# A minibinder for a Micromonosporaceae DUF4288 protein

The binder covers an exposed β-strand on this DUF4288 domain-containing protein, part of a neighboring helix, and loops that mix hydrophobic and acidic side chains. All structures and binding effects here are computed estimates that no experiment has tested.

Target sequence: MNDAQDADEAVNQGWFSVRCVFQYGSDAPFVYEERITVWRAVSFDAAVALAEAEAAEYANEVDRSYLGFAQAYRMFDELGHGAEVYSLMRDSELPPYAYLAAFFDTGEERQGTLGEPAADQQVQRRSTASNHEEQGTTS

Starting binder, 67 residues: SADDSYPIVVVRISAAEARRGRQLRVTLRLRPPGSDRDERVPVVIDVPARALRELIPFEVAVRLPPR

Predicted starting complex, target first:
């Protein structure tokens, strides 16, 4: 009885990826996070409900606001090794190196920059008569 | 709860519609909670590359923030 019920529920379930949007901070500049979670559910309604419950807990635990914006897709694969959970395409006239620079190093809005690590944060092995020391700071 | 939010809208995109762009601007017809009037709300959805390559339809569900 319960095995047959469990089998029916498993057959009727699908995998959904849900993108929820969050905001950090009370004043500009704000940080926005797009966070994708995956859920096994019988419907979009159920998947979004699960994702939004987790979003509320996530926002509460890390002091941020869930904006109440979610987009859910039915996945083409079951969750597992190599599963596609999200896919996005953009058209661009840029060649590859320029595209990556424009969209994956797009600004200095909230980036930190690391110089060379301080001497006590890296280990150099003696391979010649002397060690090399570089100027840098840690943050 | 769900009573205080816009209902979820499931948008079904045919294979032919998916070919119209990498992103689709879709105007949703939503009924705000406690209202007897619909609103027209634009949203941008992403087209999964596999839907384009395999010429299959897909669905996306949208939740919009409260007004």
């Amino acid at each position: 009885m319960n095995d047959a019920q469990d089998a029916d529920e498993a057959v009727n379930q699908g995998w959904f990826s849900v993108r929820c949007v969050f905001q950090y901070g009370s004043d500009a500049p704000f940080v926005y996070e797009e966070r994708i979670t995956v859920w096994r559910a019988v419907s979009f309604d159920a998947a979004v409900a699960l994702a939004e419950a987790e979003a509320a807990e996530y926002a509460n635990e890390v002091d941020r606001s869930y904006l109440g914006f979610a987009q859910a897709y039915r996945m083409f694969d079951e969750l597992g090794h190599g599963a596609e959970v999200y896919s996005l395409m953009r058209d661009s006239e840029l060649p590859p190196y320029a595209y990556l620079a424009a969209f994956f190093d797009t600004g200095e809005e909230r980036q930190g920059t690391l110089g060379e690590p301080a001497a006590d944060q890296q280990v150099q092995r003696r391979s010649t008569a002397s060690n090399h020391e570089e100027q840098g700071t840690t943050s | 709860s769900a009573d205080d939010s816009y209902p979820i809208v499931v948008v079904r995109i045919s294979a032919a519609e998916a070919r119209r762009g990498r992103q689709l601007r879709v105007t949703l017809r939503l009924r705000p909670p406690g209202s007897d009037r619909d609103e027209r709300v634009p949203v941008v959805i992403d087209v999964p590359a596999r839907a384009l390559r395999e010429l299959i339809p897909f669905e996306v569900a949208v939740r919009l923030p409260p007004r």

Each trial modifies the incumbent, the best design so far. Replacements carry forward only where stated, and residues belong to the binder unless assigned to the target.

## The target's helix and strand edge

Trial 1 is p.Ile8Lys + p.Gln23Tyr + p.Arg63Glu. Ile8 rests on target Asp45 and Val48, and Gln23 has no regular partner. Arg63 forms a salt bridge with target Glu52 and a backbone hydrogen bond with target Ala70. For this binder, the combination is predicted to hinder binding severely. No reliable bound arrangement emerges, possibly because Glu63 repels the acid that arginine attracts.

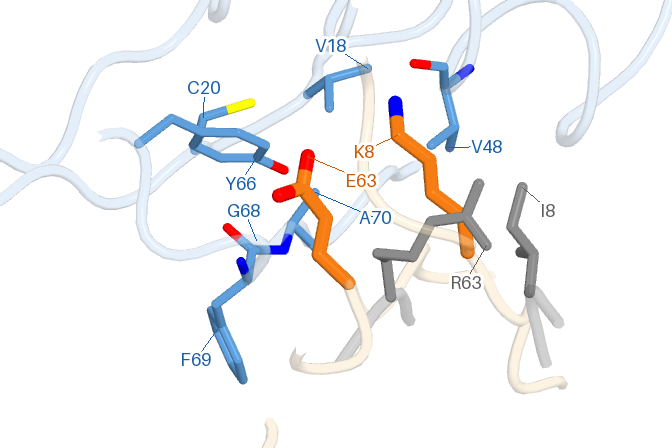
p.Arg63Glu + p.Ile8Lys overlaid on the incumbent's pose, with old side chains gray, new ones orange, and target residues including Val48 and Ala70 blue. Each close-up shows one of several predicted models, with close polar atoms joined by dashes; the description keeps to bonds found in a majority of the models.

Trial 2, p.Ile8Arg + p.Arg63Glu, alters the same contacts with the target helix. With this pair, the modeled binder holds the target far less firmly. Its placement is again uncertain, suggesting that a positive charge at position 8 cannot offset a charge reversal at 63.

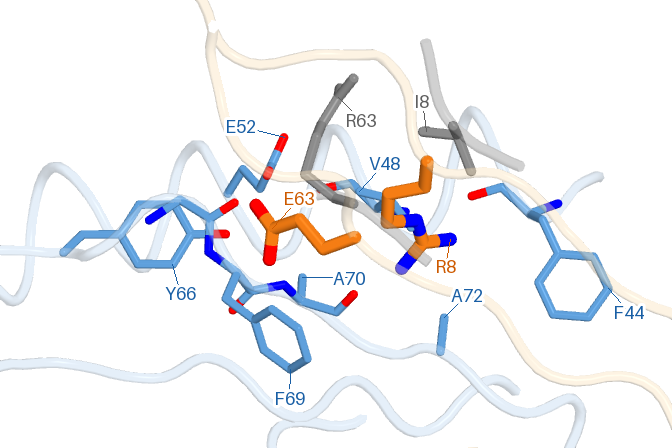
p.Arg63Glu + p.Ile8Arg overlaid on the incumbent's pose, near target Phe44, Val48 and Glu52.

Trial 3 is p.Ala49Leu + p.Arg50His + p.Arg63Met. Ala49 contacts target Ser87 and Met89, Arg50 target Phe76 and Asp77, and Arg63 target Glu52 and Ala70. If the binder acquires these replacements, the complex is expected to be much less stable. New contacts cannot be assigned, but losing two salt bridges is a plausible cause.

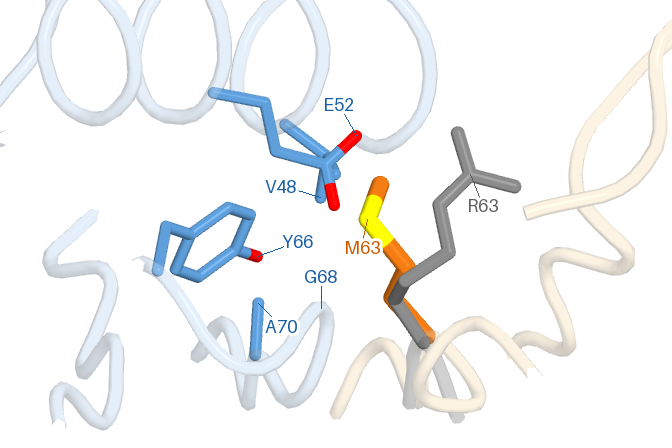
p.Arg63Met overlaid on the incumbent's pose, near target Glu52 and Ala70.

Trial 4 is p.Asp46Gln + p.Ala61Leu + p.Arg63His. Asp46 pairs with target Arg19, hydrogen-bonds to target Tyr73 and Tyr86, and touches target Leu88. Ala61 meets target Phe44 and Ala72, along the strand from Arg63 and its salt bridge. The variant is predicted to show far weaker binding than the incumbent. It finds no dependable position, perhaps through lost charge pairs or crowding by leucine.

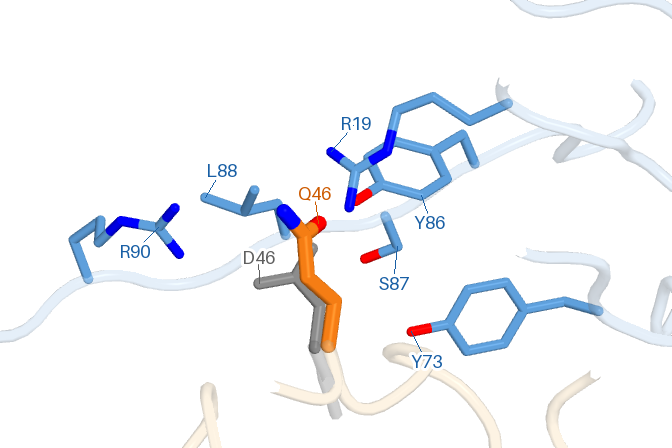
p.Asp46Gln overlaid on the incumbent's pose, near target Arg19, Tyr73 and Tyr86.

## Around target Phe69 and Phe76

Trial 5 is p.Glu54Arg + p.Leu64Val. Glu54 has no lasting contact, while Leu64 lies against target Phe69. Carrying both, the design is a stronger predicted binder and becomes the incumbent. Arg54 grazes target Phe76, Val64 grazes target Gly68 and Phe69, and Leu52 leaves target Met89. Ile8 now reaches target Phe44, and Arg50 target Glu84. Added positive charge may suit this acidic loop, though neither replacement is tested alone.

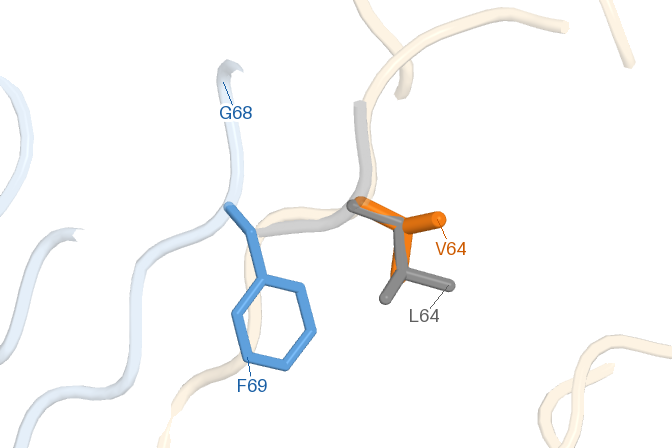
p.Leu64Val beside target Gly68 and Phe69.

Trial 6 is p.Ile8Ala + p.Arg50Asp. Ile8 covers target Phe44, Asp45 and Val48, and Arg50 forms salt bridges with target Asp77 and Glu84. For this binder, the pair hinders computed binding. Ala8 only brushes target Val48, and Asp50 puts a like charge beside target Glu84. Repulsion and reduced packing probably outweigh a new bridge from Arg54 to target Asp77.

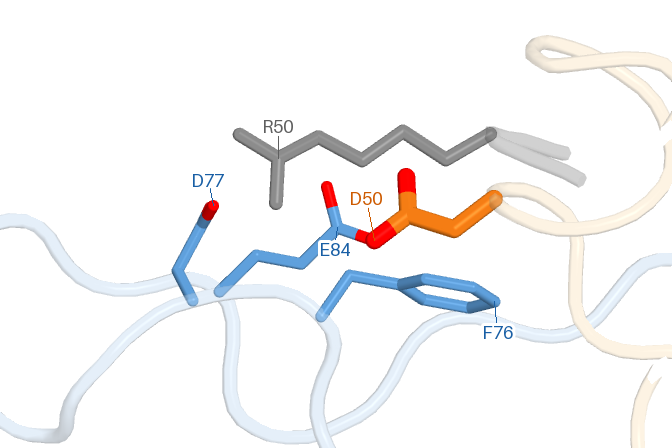
p.Arg50Asp beside target Phe76, Asp77 and Glu84.

Trial 7 is p.Asp46Met + p.Ala51Val. Asp46 bonds to target Arg19, Tyr73 and Tyr86, while Ala51 skims target Phe76. With these replacements, the binder is predicted to hold on less firmly. Met46 keeps the backbone bond to target Tyr73 but loses the other two, which closer packing of Val51 on target Phe76 apparently cannot repay.

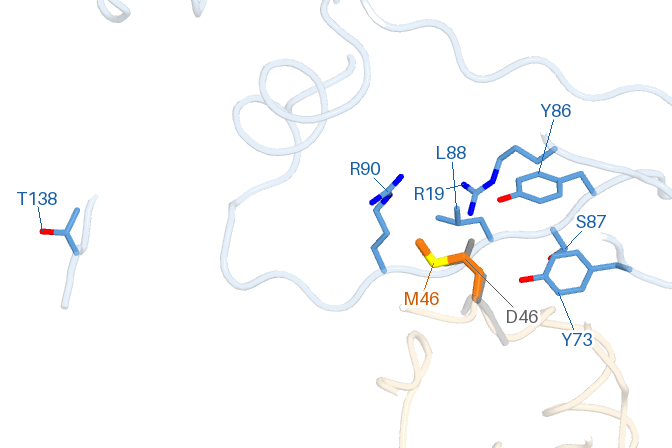
p.Asp46Met among target Arg19, Tyr73, Tyr86 and Leu88.

Trial 8 is p.Arg22Trp + p.Pro65Tyr. Arg22 lies on target Met89 and pairs with target Asp91; Pro65 sits against target Gly68 and Phe69. With both aromatics in place, the complex is expected to be much less stable. No trustworthy pose results, and either the missing charge or the added bulk could be responsible.

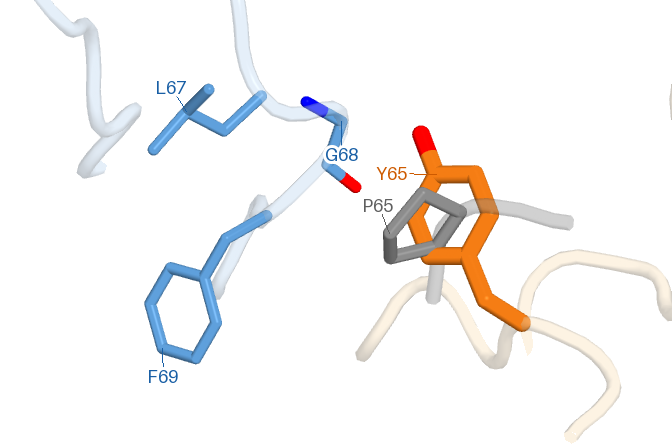
p.Pro65Tyr near target Leu67, Gly68 and Phe69.

Trial 9, p.Val62Leu + p.Pro65Lys, changes two residues touching target Phe69. The variant shows weaker predicted binding than the incumbent. Leu62 shifts to target Gln71, and Lys65 only skims target Leu67 and Gly68. Poorer coverage of the aromatic ring may be the cause, although Val64 moves against it.

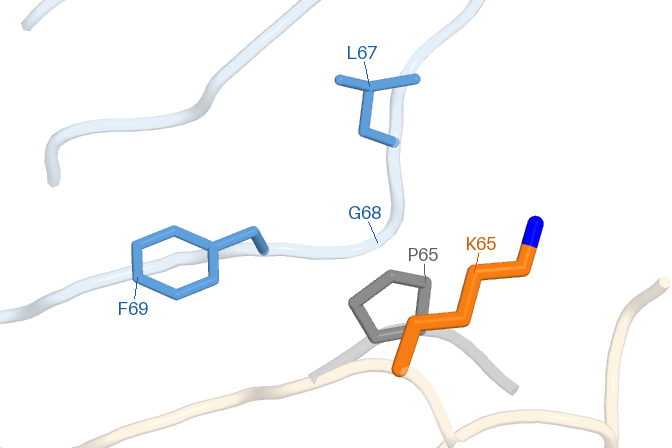
p.Pro65Lys near target Leu67, Gly68 and Phe69.

## The helix face and the patch around target Arg19

Trial 10 is p.Ile8Val + p.Arg40Glu + p.Leu55Gly. Of the three, only Ile8 makes consistent contact, with target Phe44, Asp45 and Val48. Carrying these replacements, the design is computed to be a stronger binder and becomes the incumbent. Val8 keeps only target Val48, Leu52 regains target Met89, and Arg50 packs less against target Glu84. These contacts do not readily explain the gain.

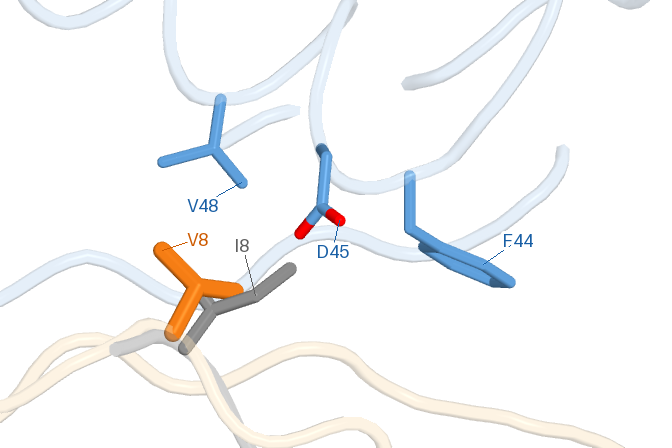
p.Ile8Val beside target Phe44, Asp45 and Val48.

Trial 11 is p.Arg22Met + p.Asp46Tyr + p.Val62Glu. Arg22 pairs with target Asp91, Asp46 pairs with target Arg19, and Val62 brushes the target strand. For this binder, the set greatly hinders modeled binding. Met22 and Tyr46 still pack, and Glu62 hydrogen-bonds to target Gln71, but both salt bridges vanish, which likely dominates.

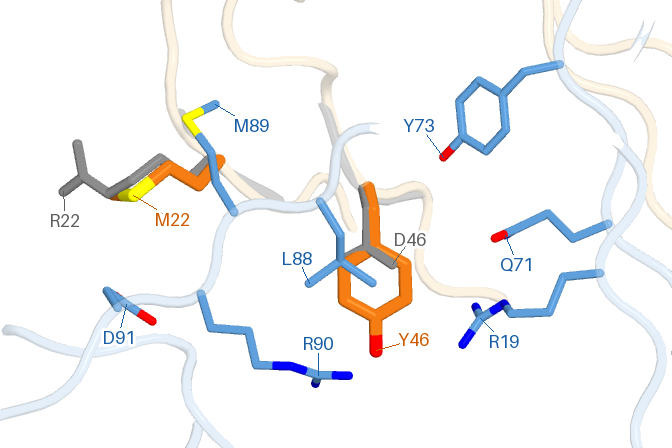
p.Asp46Tyr + p.Arg22Met near target Arg19, Met89 and Asp91, with the old binder overlaid on the new pose.

Trial 12 is p.Asp46Val + p.Phe58Met. Asp46 pairs with target Arg19, and Phe58 leans on target Tyr73. With this pair, the binder is expected to hold the target less firmly. Met58 keeps that tyrosine contact while Val60 loses it. Val46 makes a backbone bond to target Gln71 but cannot form the salt bridge, again a likely cost.

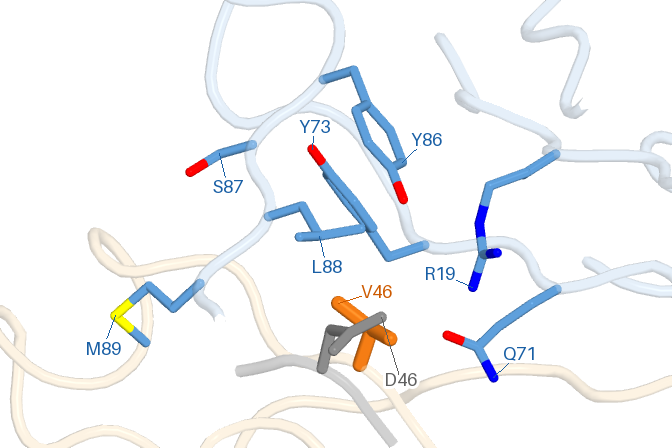
p.Asp46Val among target Arg19, Gln71, Tyr73 and Leu88.

## The flanking loops and target Tyr73

Trial 13, p.Asp3Glu + p.Arg29Glu + p.Pro66Val, changes residues without persistent target contacts. If the binder acquires all three, the complex is predicted to be more stable, so this becomes the incumbent. The new residues also lack regular partners, but Ser5 gains a hydrogen bond to the backbone of target Gly68. The benefit may be indirect.

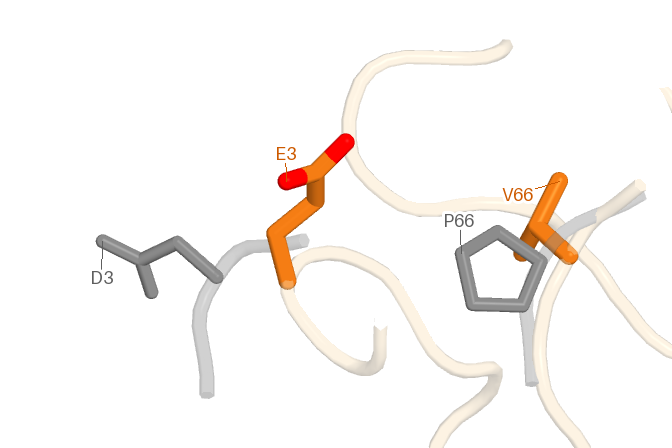
p.Asp3Glu + p.Pro66Val, with the old binder overlaid on the new pose and no target residue close enough to draw.

Trial 14 is p.Arg22Tyr + p.Gln23Glu. Arg22 engages target Met89 and Asp91, while Gln23 grazes target Met89 and Arg90. The variant shows weaker computed binding than the incumbent. Glu23 keeps the glancing contacts and Tyr22 packs against both of arginine's partners, pointing to the lost salt bridge as the likely reason.

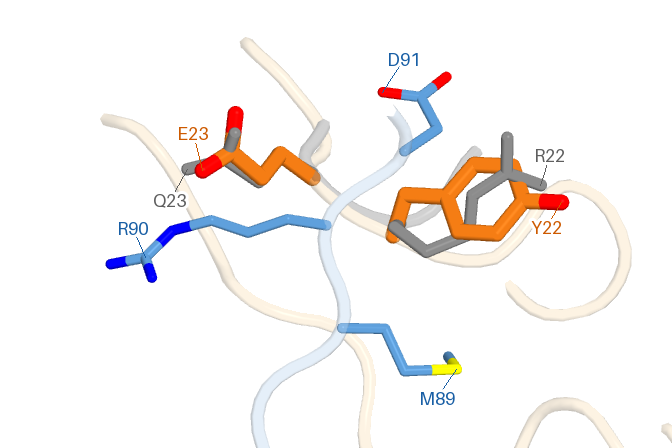
p.Arg22Tyr + p.Gln23Glu beside target Met89, Arg90 and Asp91.

Trial 15 is p.Ala2Arg + p.Arg37Asp + p.Val64Leu. Ala2 rests on target Tyr66 and Leu67, Arg37 has no regular partner, and Val64 skims target Gly68 and Phe69. Carrying these, the design is predicted to bind about as well as the incumbent, which stays. Arg2 loses its contacts and Ser5 its hydrogen bond, perhaps balanced by Leu64 settling on target Phe69.

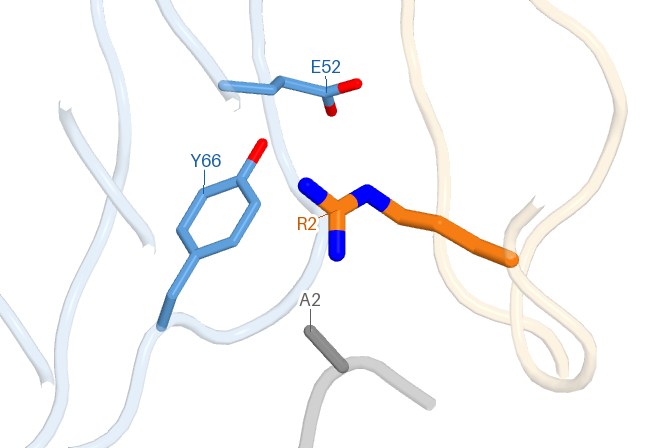
p.Ala2Arg with target Glu52 and Tyr66, the old binder overlaid on the new pose.

Trial 16 is p.Gln23Ser + p.Ile45Val. Gln23 lightly touches target Met89 and Arg90, as Ile45 does target Gln71 and Tyr73. For this binder, the pair is roughly binding-neutral in the prediction and is not kept. Most light contacts persist and Val43 reaches target Phe69, so the trimmed atoms probably contribute little.

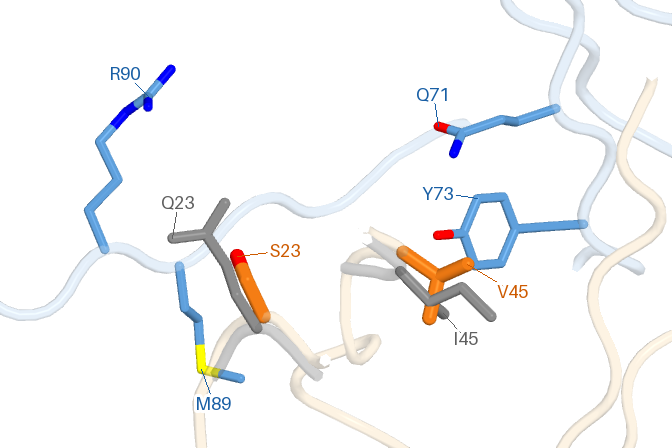
p.Gln23Ser + p.Ile45Val near target Gln71, Tyr73, Met89 and Arg90.

Trial 17 is p.Pro48His + p.Val60Ile. Both old residues touch target Tyr73, and Pro48 also meets target Phe76. With these replacements, the modeled binder holds the target less firmly. His48 hydrogen-bonds to target Glu84 but leaves the tyrosine, Ile60 adds target Gln71, and Asp46 loses its bond to target Tyr86. Proline may shape this loop to fit both aromatic rings.

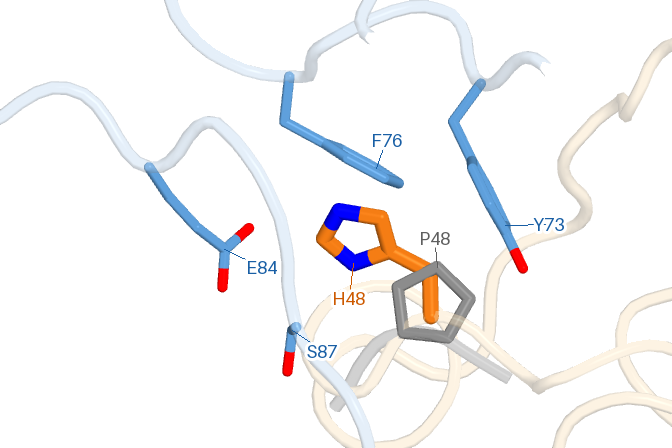
p.Pro48His among target Tyr73, Phe76 and Glu84.

Trial 18 is p.Arg22Val + p.Ala49Phe + p.Pro65Met. Arg22 pairs with target Asp91, Ala49 makes a backbone bond to target Ser87, and Pro65 covers target Gly68 and Phe69. The variant is expected to show far weaker binding than the incumbent. Val22 and Phe49 touch target Met89, and Met65 keeps target Gly68. The salt bridge, backbone bond and ring contact all disappear, and may share the blame.

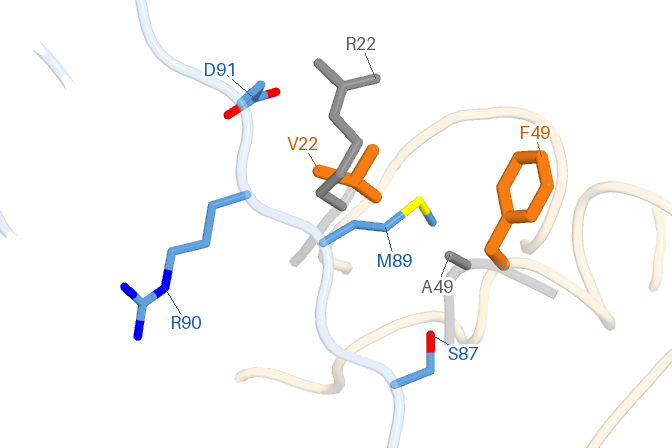
p.Arg22Val + p.Ala49Phe near target Ser87, Met89 and Asp91.

## The whole interface

The best design comes from trial 13 and is predicted to bind far better than the start. It carries p.Asp3Glu + p.Ile8Val + p.Arg29Glu + p.Arg40Glu + p.Glu54Arg + p.Leu55Gly + p.Leu64Val + p.Pro66Val.

Final binder: SAEDSYPVVVVRISAAEARRGRQLRVTLELRPPGSDRDEEVPVVIDVPARALRRGIPFEVAVRVPVR

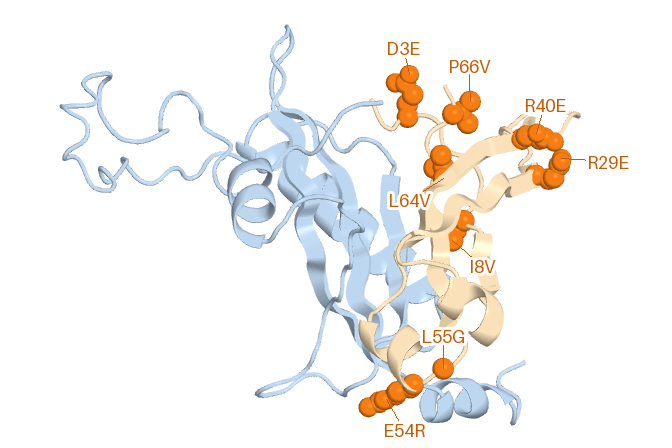
The final complex, with the target pale blue, the binder pale orange, and side chains that differ from the start as orange spheres.

The predictions favor matched charges at four positions: Arg22 for target Asp91, Asp46 for target Arg19 and Arg90, Arg50 for target Asp77 and Glu84, and Arg63 for target Glu52. Backbone hydrogen bonds from Val44, Asp46, Ala61 and Arg63 align the binder along the target strand.

They also favor compact nonpolar residues against the target's hydrophobic patches: Val8 and Ala61 on its helix, Pro48 at target Tyr73 and Phe76, Ala49 on target Met89, and Pro65 on target Phe69. Phe58 and Val60 add cover for target Tyr73.

Since every trial combines replacements, these preferences are inferences. The predictions favor varying the periphery, and they argue against neutralizing or reversing the four charges, putting a positive charge at position 8, or placing larger side chains at 48, 49, 61 and 65.